Target, ribosomal silencing factor RsfS from Actinomycetota (possibly one domain of it): MSGEEPAVRHSPGRSGEEITREMAETAAGAANAMFGRETTLIDLRGLVSYADYFVVTSAETDRQTRRIAEEVIDRMAEKGYRPRSRRVDGESPWISLDYLDVVVHIFTDEARDYYRLESLWRSAPQERWEG

Starting binder, a minibinder of 73 residues: SEEDLLTEEEEEALVEAFVEALRKGPDIAIRLADALARLIRRRAEEVEDDELYSYSMNVLEEAIAEAIRRVRQ

A model of the two together, with the target as the first chain:
């Protein structure tokens, strides 16, 4: 059994959908480990073709959003995933980590309320992540 | 290059396109976002330019967010 390593490698019988779901759960868990607030998975499959999931979370301060982003990057890297792009604007109320199939949006609480980006996707299944 | 950057007028037009799409329904706005994101990704891959990808996705994300804000007000 060679599955003890991060889930970079596809296990026998696993679909691409299982892999991208695991990516989303890994990012959401990392956000929660660093005290992300109202961490939410948005299931985009069937609505768009460019991504399978958004993971949205928030924190009180720009400093905490950066800490969440760093934790997400570290845990994803342990599983062999690296961001294609990241959006960082200095003192950043909004950080975006783009893993292609999964995009992670990390806001301050204030920026989350101001932009309400996730409202575009309200017809998609959304799941508050507690793990 | 500087010619890859949108002008202020072009950025405003993009926001206005998303405002119009949102007012007709979120399905239209979702389809527009998907089409643009796919084009951005394909173009960035063709030219192997990570900075163009990041810039382009940032512009798209900001236009969507600003449009949502305008429709809400």
């Amino acid at each position: 059994m060679s599955g003890e390593e991060p889930a970079v490698r596809h296990s026998p019988g696993r679909s691409g959908e299982e892999i991208t779901r695991e990516m989303a759960e890994t990012a959401a868990g990392a956000a929660n480990a660093m005290f992300g607030r109202e961490t939410t998975l948005i299931d985009l499959r069937g609505l768009v073709s460019y991504a399978d999931y958004f993971v949205v979370t928030s924190a009180e301060t720009d400093r905490q959003t950066r800490r969440i982003a760093e934790e997400v990057i570290d845990r994803m890297a342990e599983k062999g995933y690296r961001p294609r792009s990241r959006r960082v604007d200095g003192e950043s109320p909004w950080i975006s980590l783009d893993y292609l199939d999964v995009v992670v949006h990390i806001f301050t609480d204030e920026a989350r309320d101001y932009y309400r980006l996730e409202s575009l996707w309200r017809s998609a299944p959304q799941e508050r992540w507690e793990g | 290059s500087e010619e890859d950057l949108l002008t202020e007028e072009e950025e405003e037009a993009l926001v206005e396109a998303f405002v119009e799409a949102l007012r007709k329904g979120p399905d239209i706005a979702i389809r527009l976002a998907d089409a643009l994101a796919r084009l951005i990704r394909r173009r960035a891959e063709e030219v192997e330019d990570d900075e163009l990808y990041s810039y382009s996705m940032n512009v798209l994300e900001e236009a969507i967010a600003e449009a949502i804000r305008r429709v809400r007000q």

RsfS is known for slowing bacterial protein synthesis when nutrients run short, by keeping the two ribosomal subunits from joining. Everything below is computed, not measured: each complex was a predicted structure, and each candidate was ranked by how favorable its modelled interface looked.

The binder met the target with two helices. On helix 2, Ile30 sat against the target's Leu47, Leu120 and Trp121, a greasy patch. Further along, Asp34 hydrogen-bonded to the target's Ser49 and to the backbone of Ser49 and Tyr50, Ala37 rested on Tyr50, and Arg41 reached Tyr50 and Leu100.

Helix 3 covered a more mixed surface. Asp50 formed a salt bridge with the target's Arg84, Tyr53 hydrogen-bonded to Asp98, and Ser54 to Ser85. Glu61 touched Trp94 and His105 and hydrogen-bonded to Ser96, while Glu62 paired with Arg87. Near the end, Ile64 and Ile68 packed against Leu117, Ala65 met Trp94 and Tyr115, and Arg69 lay on Tyr114. Arg72 bonded to the backbone of Tyr114 but sat close to Arg116, which has the same charge.

## Trial 1: positions 26 and 30

The first candidate carried Pro26→Arg/Ile30→Val, both on helix 2. It ranked far lower than the parent sequence, which stayed in place. Pro26 had made only slight contact with the target's Leu120, while Ile30 had packed on Leu47, Leu120 and Trp121. Neither new side chain could be placed reliably in the model. Valine is still greasy but smaller than isoleucine, so it may have filled the patch less well. The pair was tested together, so the blame can't be divided.

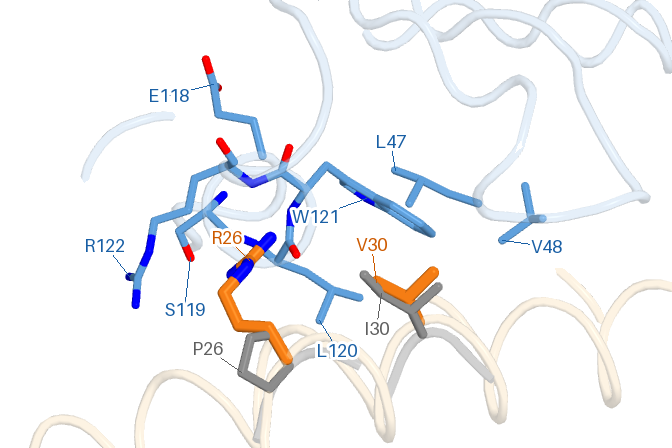
Pro26→Arg/Ile30→Val laid onto the earlier design's pose, near the target's Leu47, Leu120 and Trp121, with old side chains gray, new ones orange and target residues blue. These views use one predicted model apiece and draw its polar contacts as dashes; some don't hold up in repeat predictions, and the text doesn't count them.

## Trial 2: position 26

Next came Pro26→Tyr alone. Computed binding went down sharply, and the parent sequence was kept. The proline had only grazed the target's Leu120, so little direct contact was at stake, and the tyrosine had no dependable position in the model. A large aromatic ring may have been hard to fit at this edge of the site, but the contacts alone don't explain so big a drop.

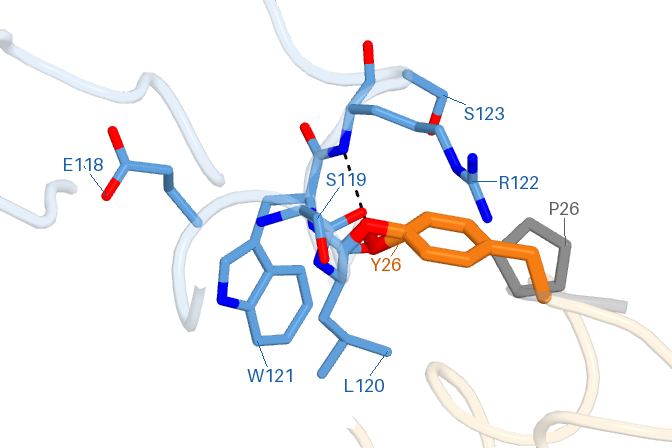
Pro26→Tyr, with the target's Leu120, Trp121 and Arg122 among the residues drawn.

## Trial 3: position 61

Glu61→Val was an edit in the middle of helix 3. The candidate ranked far below the parent sequence and was set aside. Glu61 had packed on the target's Trp94 and His105 and hydrogen-bonded to Ser96. Valine still packed on Trp94 and added Tyr115 and Leu117, but it has no polar group to offer Ser96. Nearby, Ile64 and Ile68 lost their packing on Leu117, and Ala65 lost Trp94. The likely lesson is that extra greasy contact did not make up for the missing hydrogen bond.

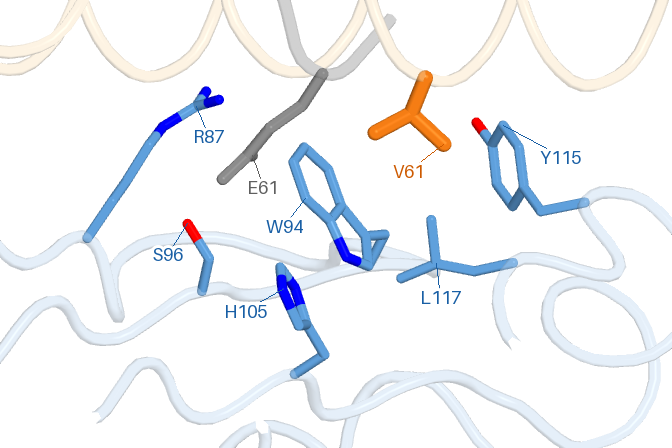
Glu61→Val, with the target's Trp94, Ser96, His105, Tyr115 and Leu117.

## Trial 4: positions 44 and 68

This candidate combined Ala44→Glu/Ile68→Gly, one edit on each helix. Its rank was far lower, leaving the parent sequence unchanged. Ala44 had come only marginally near the target's Arg84, whereas Ile68 had packed on Leu117. The model gave no trustworthy placement for either replacement. Glycine has no side chain to cover Leu117, which probably hurt, though the share owed to Glu44 is unknown.

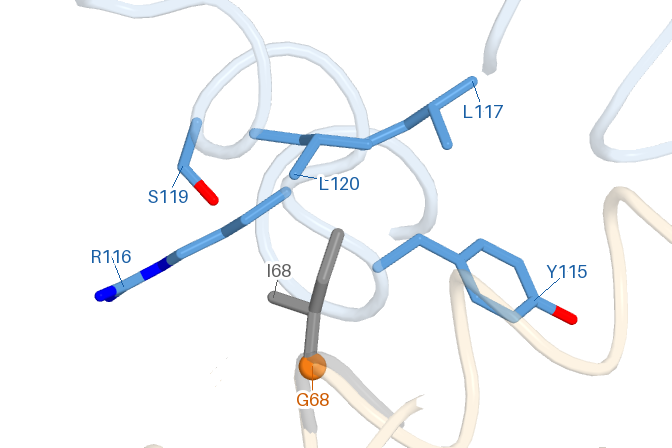
Ile68→Gly laid onto the earlier design's pose, near the target's Leu117, Arg116 and Leu120.

## Trial 5: positions 45 and 61

Glu45→Pro/Glu61→Asp followed. Again computed binding fell a long way, and the parent sequence stood. Glu45 had made only a faint contact with the target's Arg84, while Glu61 held Trp94, His105 and Ser96. Neither new residue settled into a reliable pose. Aspartate keeps the negative charge but is shorter, so it may not have reached as far. Proline also tends to disturb helices, and the two effects can't be told apart here.

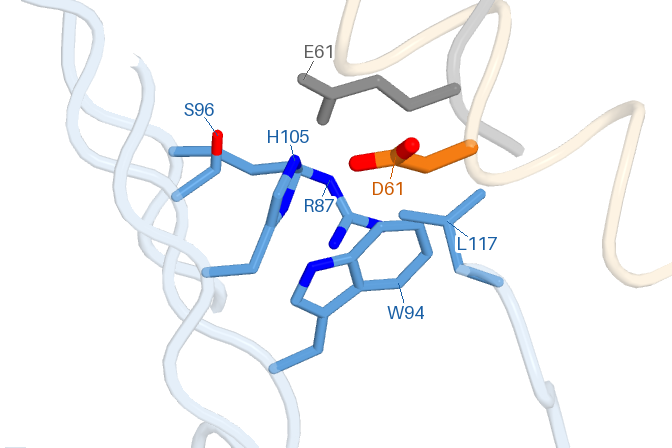
Glu61→Asp laid onto the earlier design's pose, near the target's Trp94, Ser96 and His105.

## Trial 6: position 62

Glu62→Asn changed a charged side chain to a neutral one on helix 3. The candidate ranked higher and became the new parent sequence. Glu62 had packed on the target's Arg87 and formed a salt bridge with it; Asn62 kept a hydrogen bond to the same arginine. On paper a salt bridge was traded for a plainer polar contact, so the listed contacts don't explain the gain. They do show that a neutral polar residue could still engage Arg87.

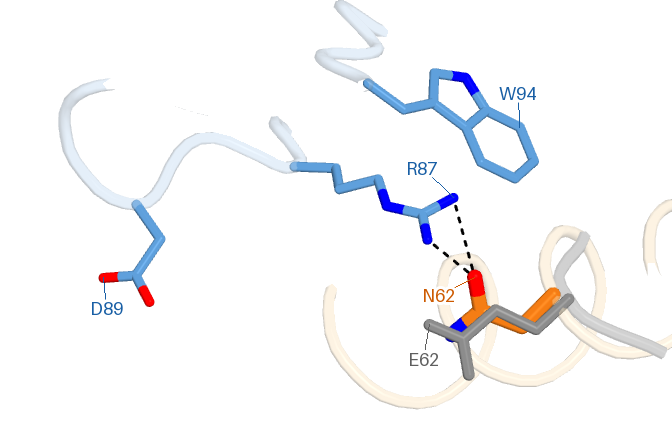
Glu62→Asn, with the target's Arg87, Asp89 and Trp94.

## Trial 7: positions 38 and 53

The next candidate, built on the Asn62 parent, carried Arg38→Glu/Tyr53→His. It ranked far lower and was not kept. Arg38 had made only light contact with the target's Ser49 and Tyr50. Tyr53 was much busier, packing on Arg84, Ser85 and Asp98 and hydrogen-bonding to Asp98. Both replacements lacked a confident placement. Histidine is a smaller aromatic than tyrosine and may not have covered the same ground, but the charge reversal at 38 clouds the reading.

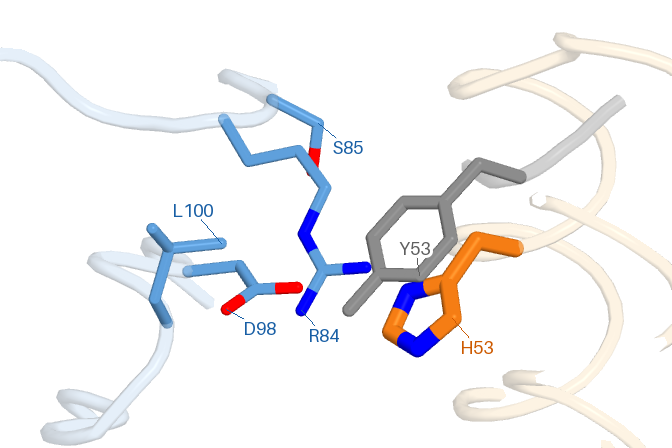
Tyr53→His, with the target's Arg84, Ser85, Asp98 and Leu100.

## Trial 8: positions 30 and 58

Ile30→Arg/Asn58→Arg put a positive charge at two places. Computed binding went far down, so the parent sequence remained. Ile30 had been packing on the target's Leu120 and Trp121, and Asn58 on Arg87. The model placed neither arginine with any confidence. A charged side chain suits a greasy patch poorly, and a second arginine beside Arg87 would face like charge. Either could have contributed.

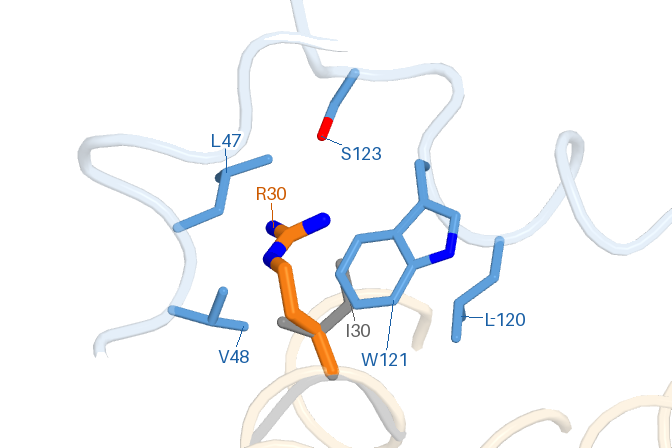
Ile30→Arg laid onto the earlier design's pose, near the target's Leu47, Leu120 and Trp121.

## Trial 9: position 41

Arg41→Ser was a single edit on helix 2. This candidate landed far below the parent sequence, which was retained. In the parent, Arg41 hydrogen-bonded to the backbone of the target's Tyr50 and Leu100, packed on both residues, and formed a salt bridge with Asp98. No dependable pose emerged for the serine. Being short and uncharged, it could not replace the salt bridge, which fits the large loss.

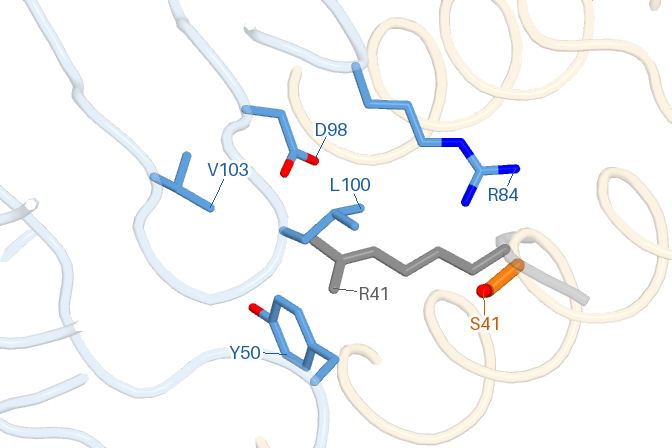
Arg41→Ser, with the target's Tyr50, Asp98 and Leu100 among the residues drawn.

## Trial 10: positions 30 and 50

Here the edits were Ile30→Asn/Asp50→Asn. The pair ranked far lower, and the parent sequence carried on. Ile30 had packed on the target's Leu120 and Trp121, while Asp50 had formed a salt bridge with Arg84. Neither asparagine was placed reliably. One edit put a polar group against a greasy patch and the other removed a charge facing Arg84. Both changes look unfavorable, but their separate costs are unknown.

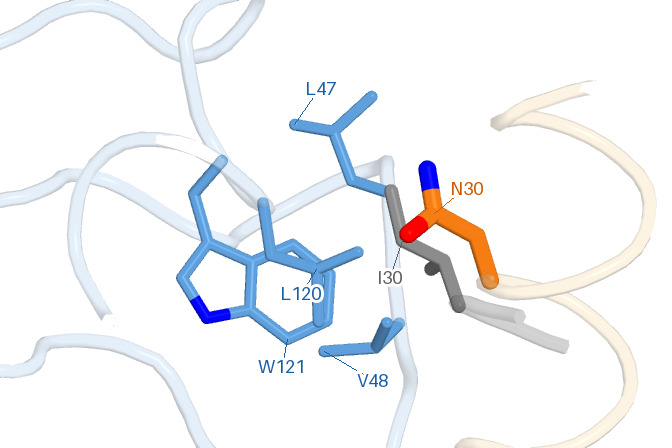
Ile30→Asn, with the target's Leu47, Val48, Leu120 and Trp121.

## Trial 11: position 53

Tyr53→Phe removed a single hydroxyl group. Computed binding dropped steeply, and the parent sequence was kept. Tyr53 had packed on the target's Arg84, Ser85 and Asp98 and hydrogen-bonded to Asp98. Phenylalanine keeps the ring but can't make that side-chain hydrogen bond, and the model found no confident position for it. With only this one edit in play, the result suggests that the hydroxyl mattered, not just the ring.

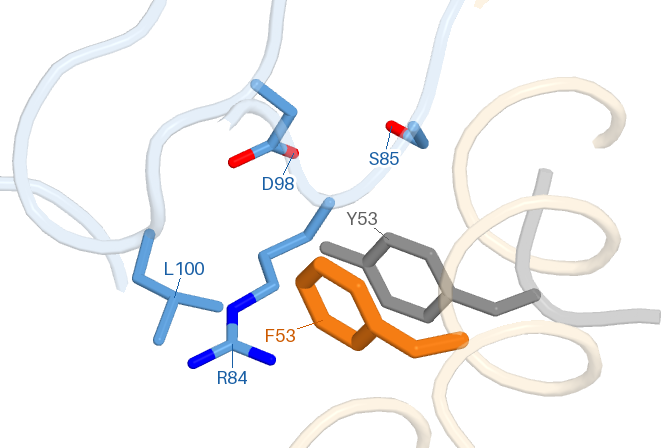
Tyr53→Phe, with the target's Arg84, Ser85, Asp98 and Leu100.

## Trial 12: positions 26 and 69

Pro26→Asp/Arg69→His touched both ends of the interface. The candidate ranked higher, and both edits were carried into the new parent sequence. Pro26 had barely reached the target's Leu120; Asp26 formed a salt bridge with Arg122. Arg69 had packed on Tyr114 and hydrogen-bonded to it, and His69 did the same while adding a hydrogen bond to Tyr114's backbone. Against that, Arg72 lost its bond to the Tyr114 backbone and its packing on Arg116. The new pairing of opposite charges may have helped, but the edits were never tested apart.

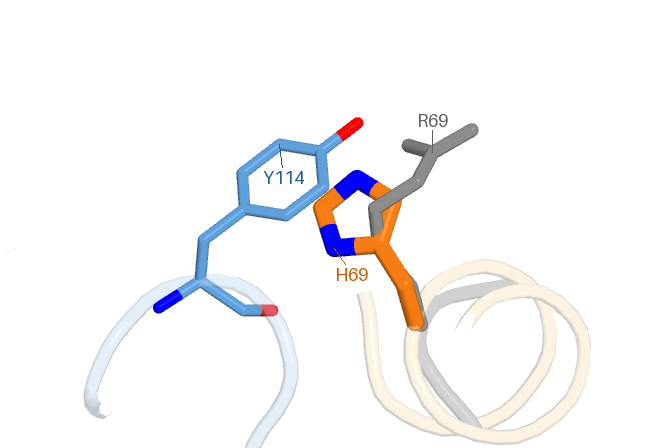
Arg69→His, with the target's Tyr114.

## Trial 13: position 62

Asn62→Phe returned to a position already edited. The candidate ranked about level with the parent sequence, which was kept. Asn62 had hydrogen-bonded to the target's Arg87. Phe62 gave that up for light contact with Trp94 and Tyr115. Some greasy contact may have offset the lost polar one, and position 62 appeared fairly tolerant.

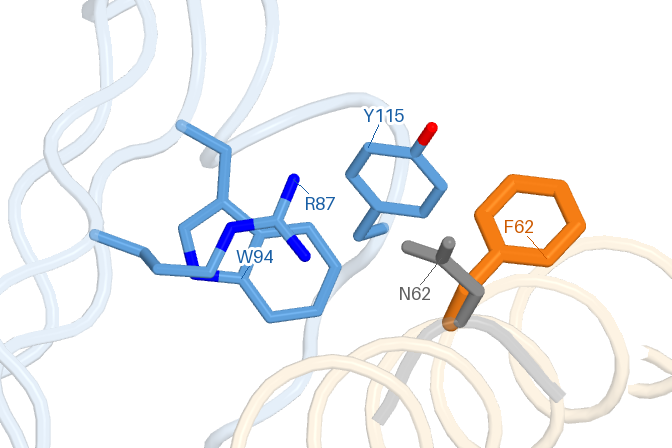
Asn62→Phe, with the target's Arg87, Trp94 and Tyr115.

## Trial 14: position 61

Glu61→Val was tried again, now in a parent carrying Asp26, Asn62 and His69. Its rank was once more far lower, so the parent sequence did not change. Glu61 had packed on the target's Trp94 and hydrogen-bonded to Ser96; valine kept only the Trp94 contact. The same edit failed to rank well in two backgrounds, which strengthens the inference that a polar side chain is needed opposite Ser96.

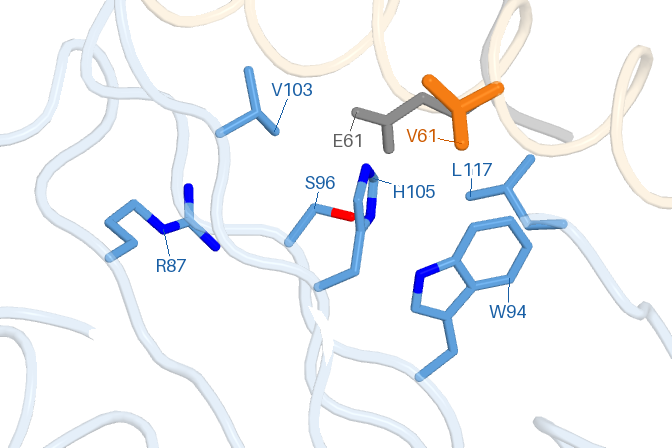
Glu61→Val, with the target's Trp94, Ser96, His105 and Leu117 among the residues drawn.

## Trial 15: position 34

Asp34→Glu kept the charge and lengthened the side chain. The candidate ranked lower, by a plain margin rather than a large one, and the parent sequence stayed. Asp34 had packed on the target's Val48, Ser49 and Tyr50, with hydrogen bonds to Ser49 and to the backbone of Ser49 and Tyr50. Glu34 lost both contacts with Tyr50. Elsewhere, the binder's Met57 gained Tyr50 while Tyr53 lost Ser85. The longer acid apparently fitted this loop less neatly.

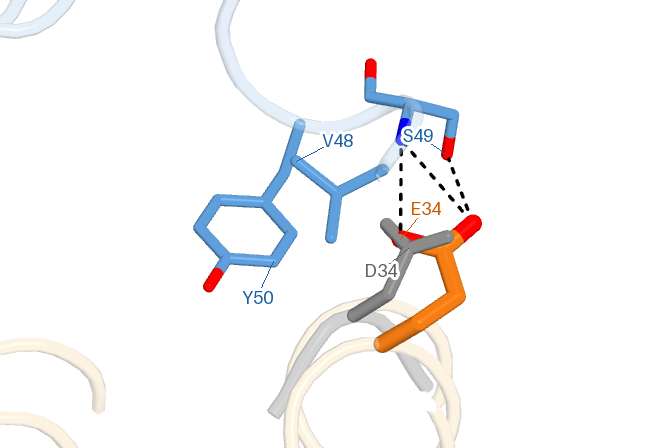
Asp34→Glu, with the target's Val48, Ser49 and Tyr50.

## Trial 16: position 37

With Ala37→Ile, a small side chain became a bulky one. Computed binding went down, though not drastically, and the parent sequence was retained. Both alanine and isoleucine packed on the target's Tyr50, so the contacts don't account for the drop. Crowding from the larger side chain is possible, but nothing in the contacts shows it.

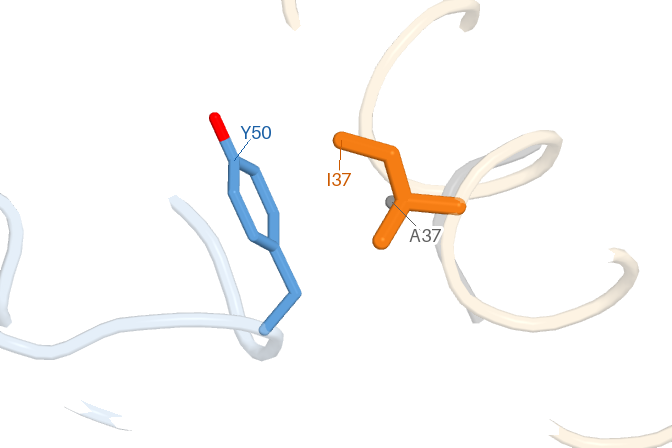
Ala37→Ile, with the target's Tyr50.

## Trial 17: positions 34 and 49

Asp34→Glu/Asp49→Ser paired a familiar edit with one in the loop between the helices. The candidate ranked lower, and the parent sequence held. As before, Glu34 kept the target's Val48 and Ser49 but lost Tyr50. Position 49 had no steady target contact with either residue, and Ser54 gained packing on Ser85. Because Asp34→Glu had also ranked lower alone, it may account for much of this result; the effect of Ser49 remains unclear.

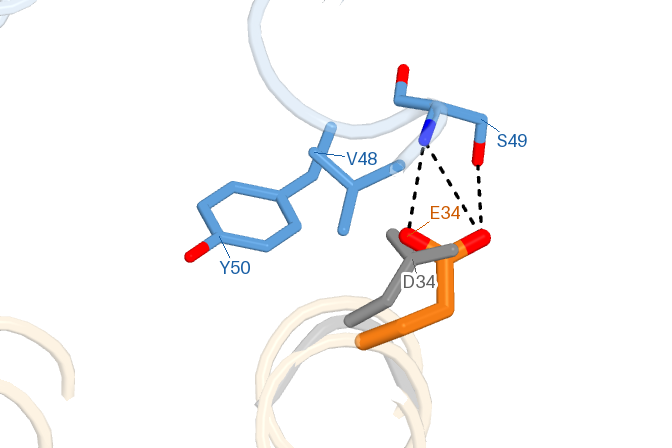
Asp34→Glu, with the target's Val48, Ser49 and Tyr50.

## Trial 18: positions 34 and 37

Asp34→Gln/Ala37→Leu altered two neighbors on the same face of helix 2. The candidate ranked far below the parent sequence and was dropped. Asp34 had held the target's Val48, Ser49 and Tyr50, and Ala37 had rested on Tyr50. Neither replacement found a dependable position. Glutamine is longer than aspartate and uncharged, while leucine is bulkier than alanine. Either change could have hurt, and the test doesn't separate them.

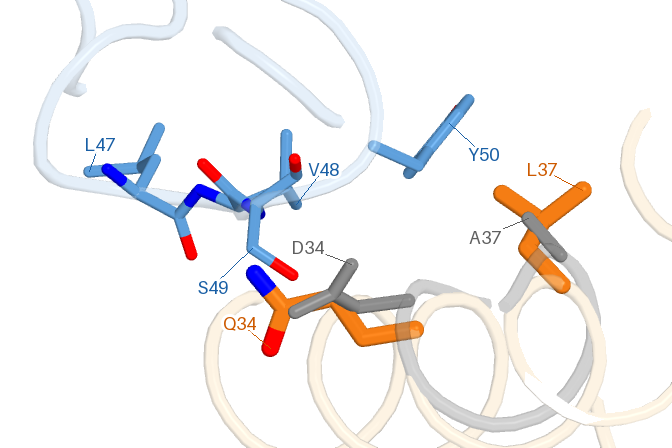
Asp34→Gln/Ala37→Leu laid onto the earlier design's pose, near the target's Val48, Ser49 and Tyr50.

## The best design

The best-ranked design was the parent sequence left after these trials, carrying Pro26→Asp, Glu62→Asn and Arg69→His. It ranked far higher than the starting binder, and its interface was predicted with confidence.

Final binder: SEEDLLTEEEEEALVEAFVEALRKGDDIAIRLADALARLIRRRAEEVEDDELYSYSMNVLENAIAEAIHRVRQ

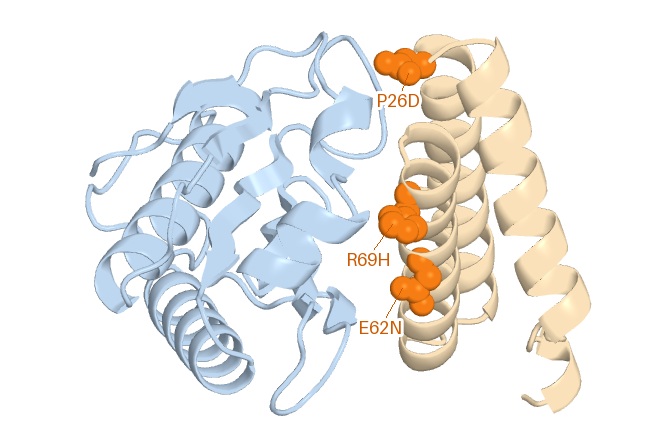
The whole final complex, with the target in pale blue, the binder in pale orange and the side chains that differ from the start shown as orange spheres.

## What this target wants from a binder

The predictions favored a binder that matched a mixed surface piece by piece. The clearest evidence came from single edits. Arg41 suited the pocket formed by the target's Tyr50, Asp98 and Leu100, where a long, positive side chain was favored over a short, neutral one. Tyr53 appeared to need both its ring and its hydroxyl beside Asp98. Glu61 was favored opposite Ser96 and Trp94, and valine there ranked far lower twice.

At position 34, a short acid was preferred beside the loop containing Ser49 and Tyr50, since even glutamate cost something. Alanine was favored at 37, where bulkier isoleucine ranked lower.

Other lessons are less certain. The patch around Leu120 and Trp121 seemed to want a greasy residue of isoleucine's size at 30, and Leu117 a similar one at 68, but every edit at those positions came with another. The same doubt applies to an acid at 50 facing Arg84. Asp26 near Arg122 and His69 on Tyr114 looked favorable only as a pair, while a tyrosine at 26 was strongly disfavored. Position 62 was forgiving: asparagine ranked above glutamate, and phenylalanine about matched asparagine.

What the predictions advise against is trading a polar partner for a purely greasy side chain at 53 or 61, shortening Arg41, or adding bulk where the helix lies close to Tyr50. Putting charged or polar groups against the Leu120 and Trp121 patch also looks unwise, though that was never tested alone.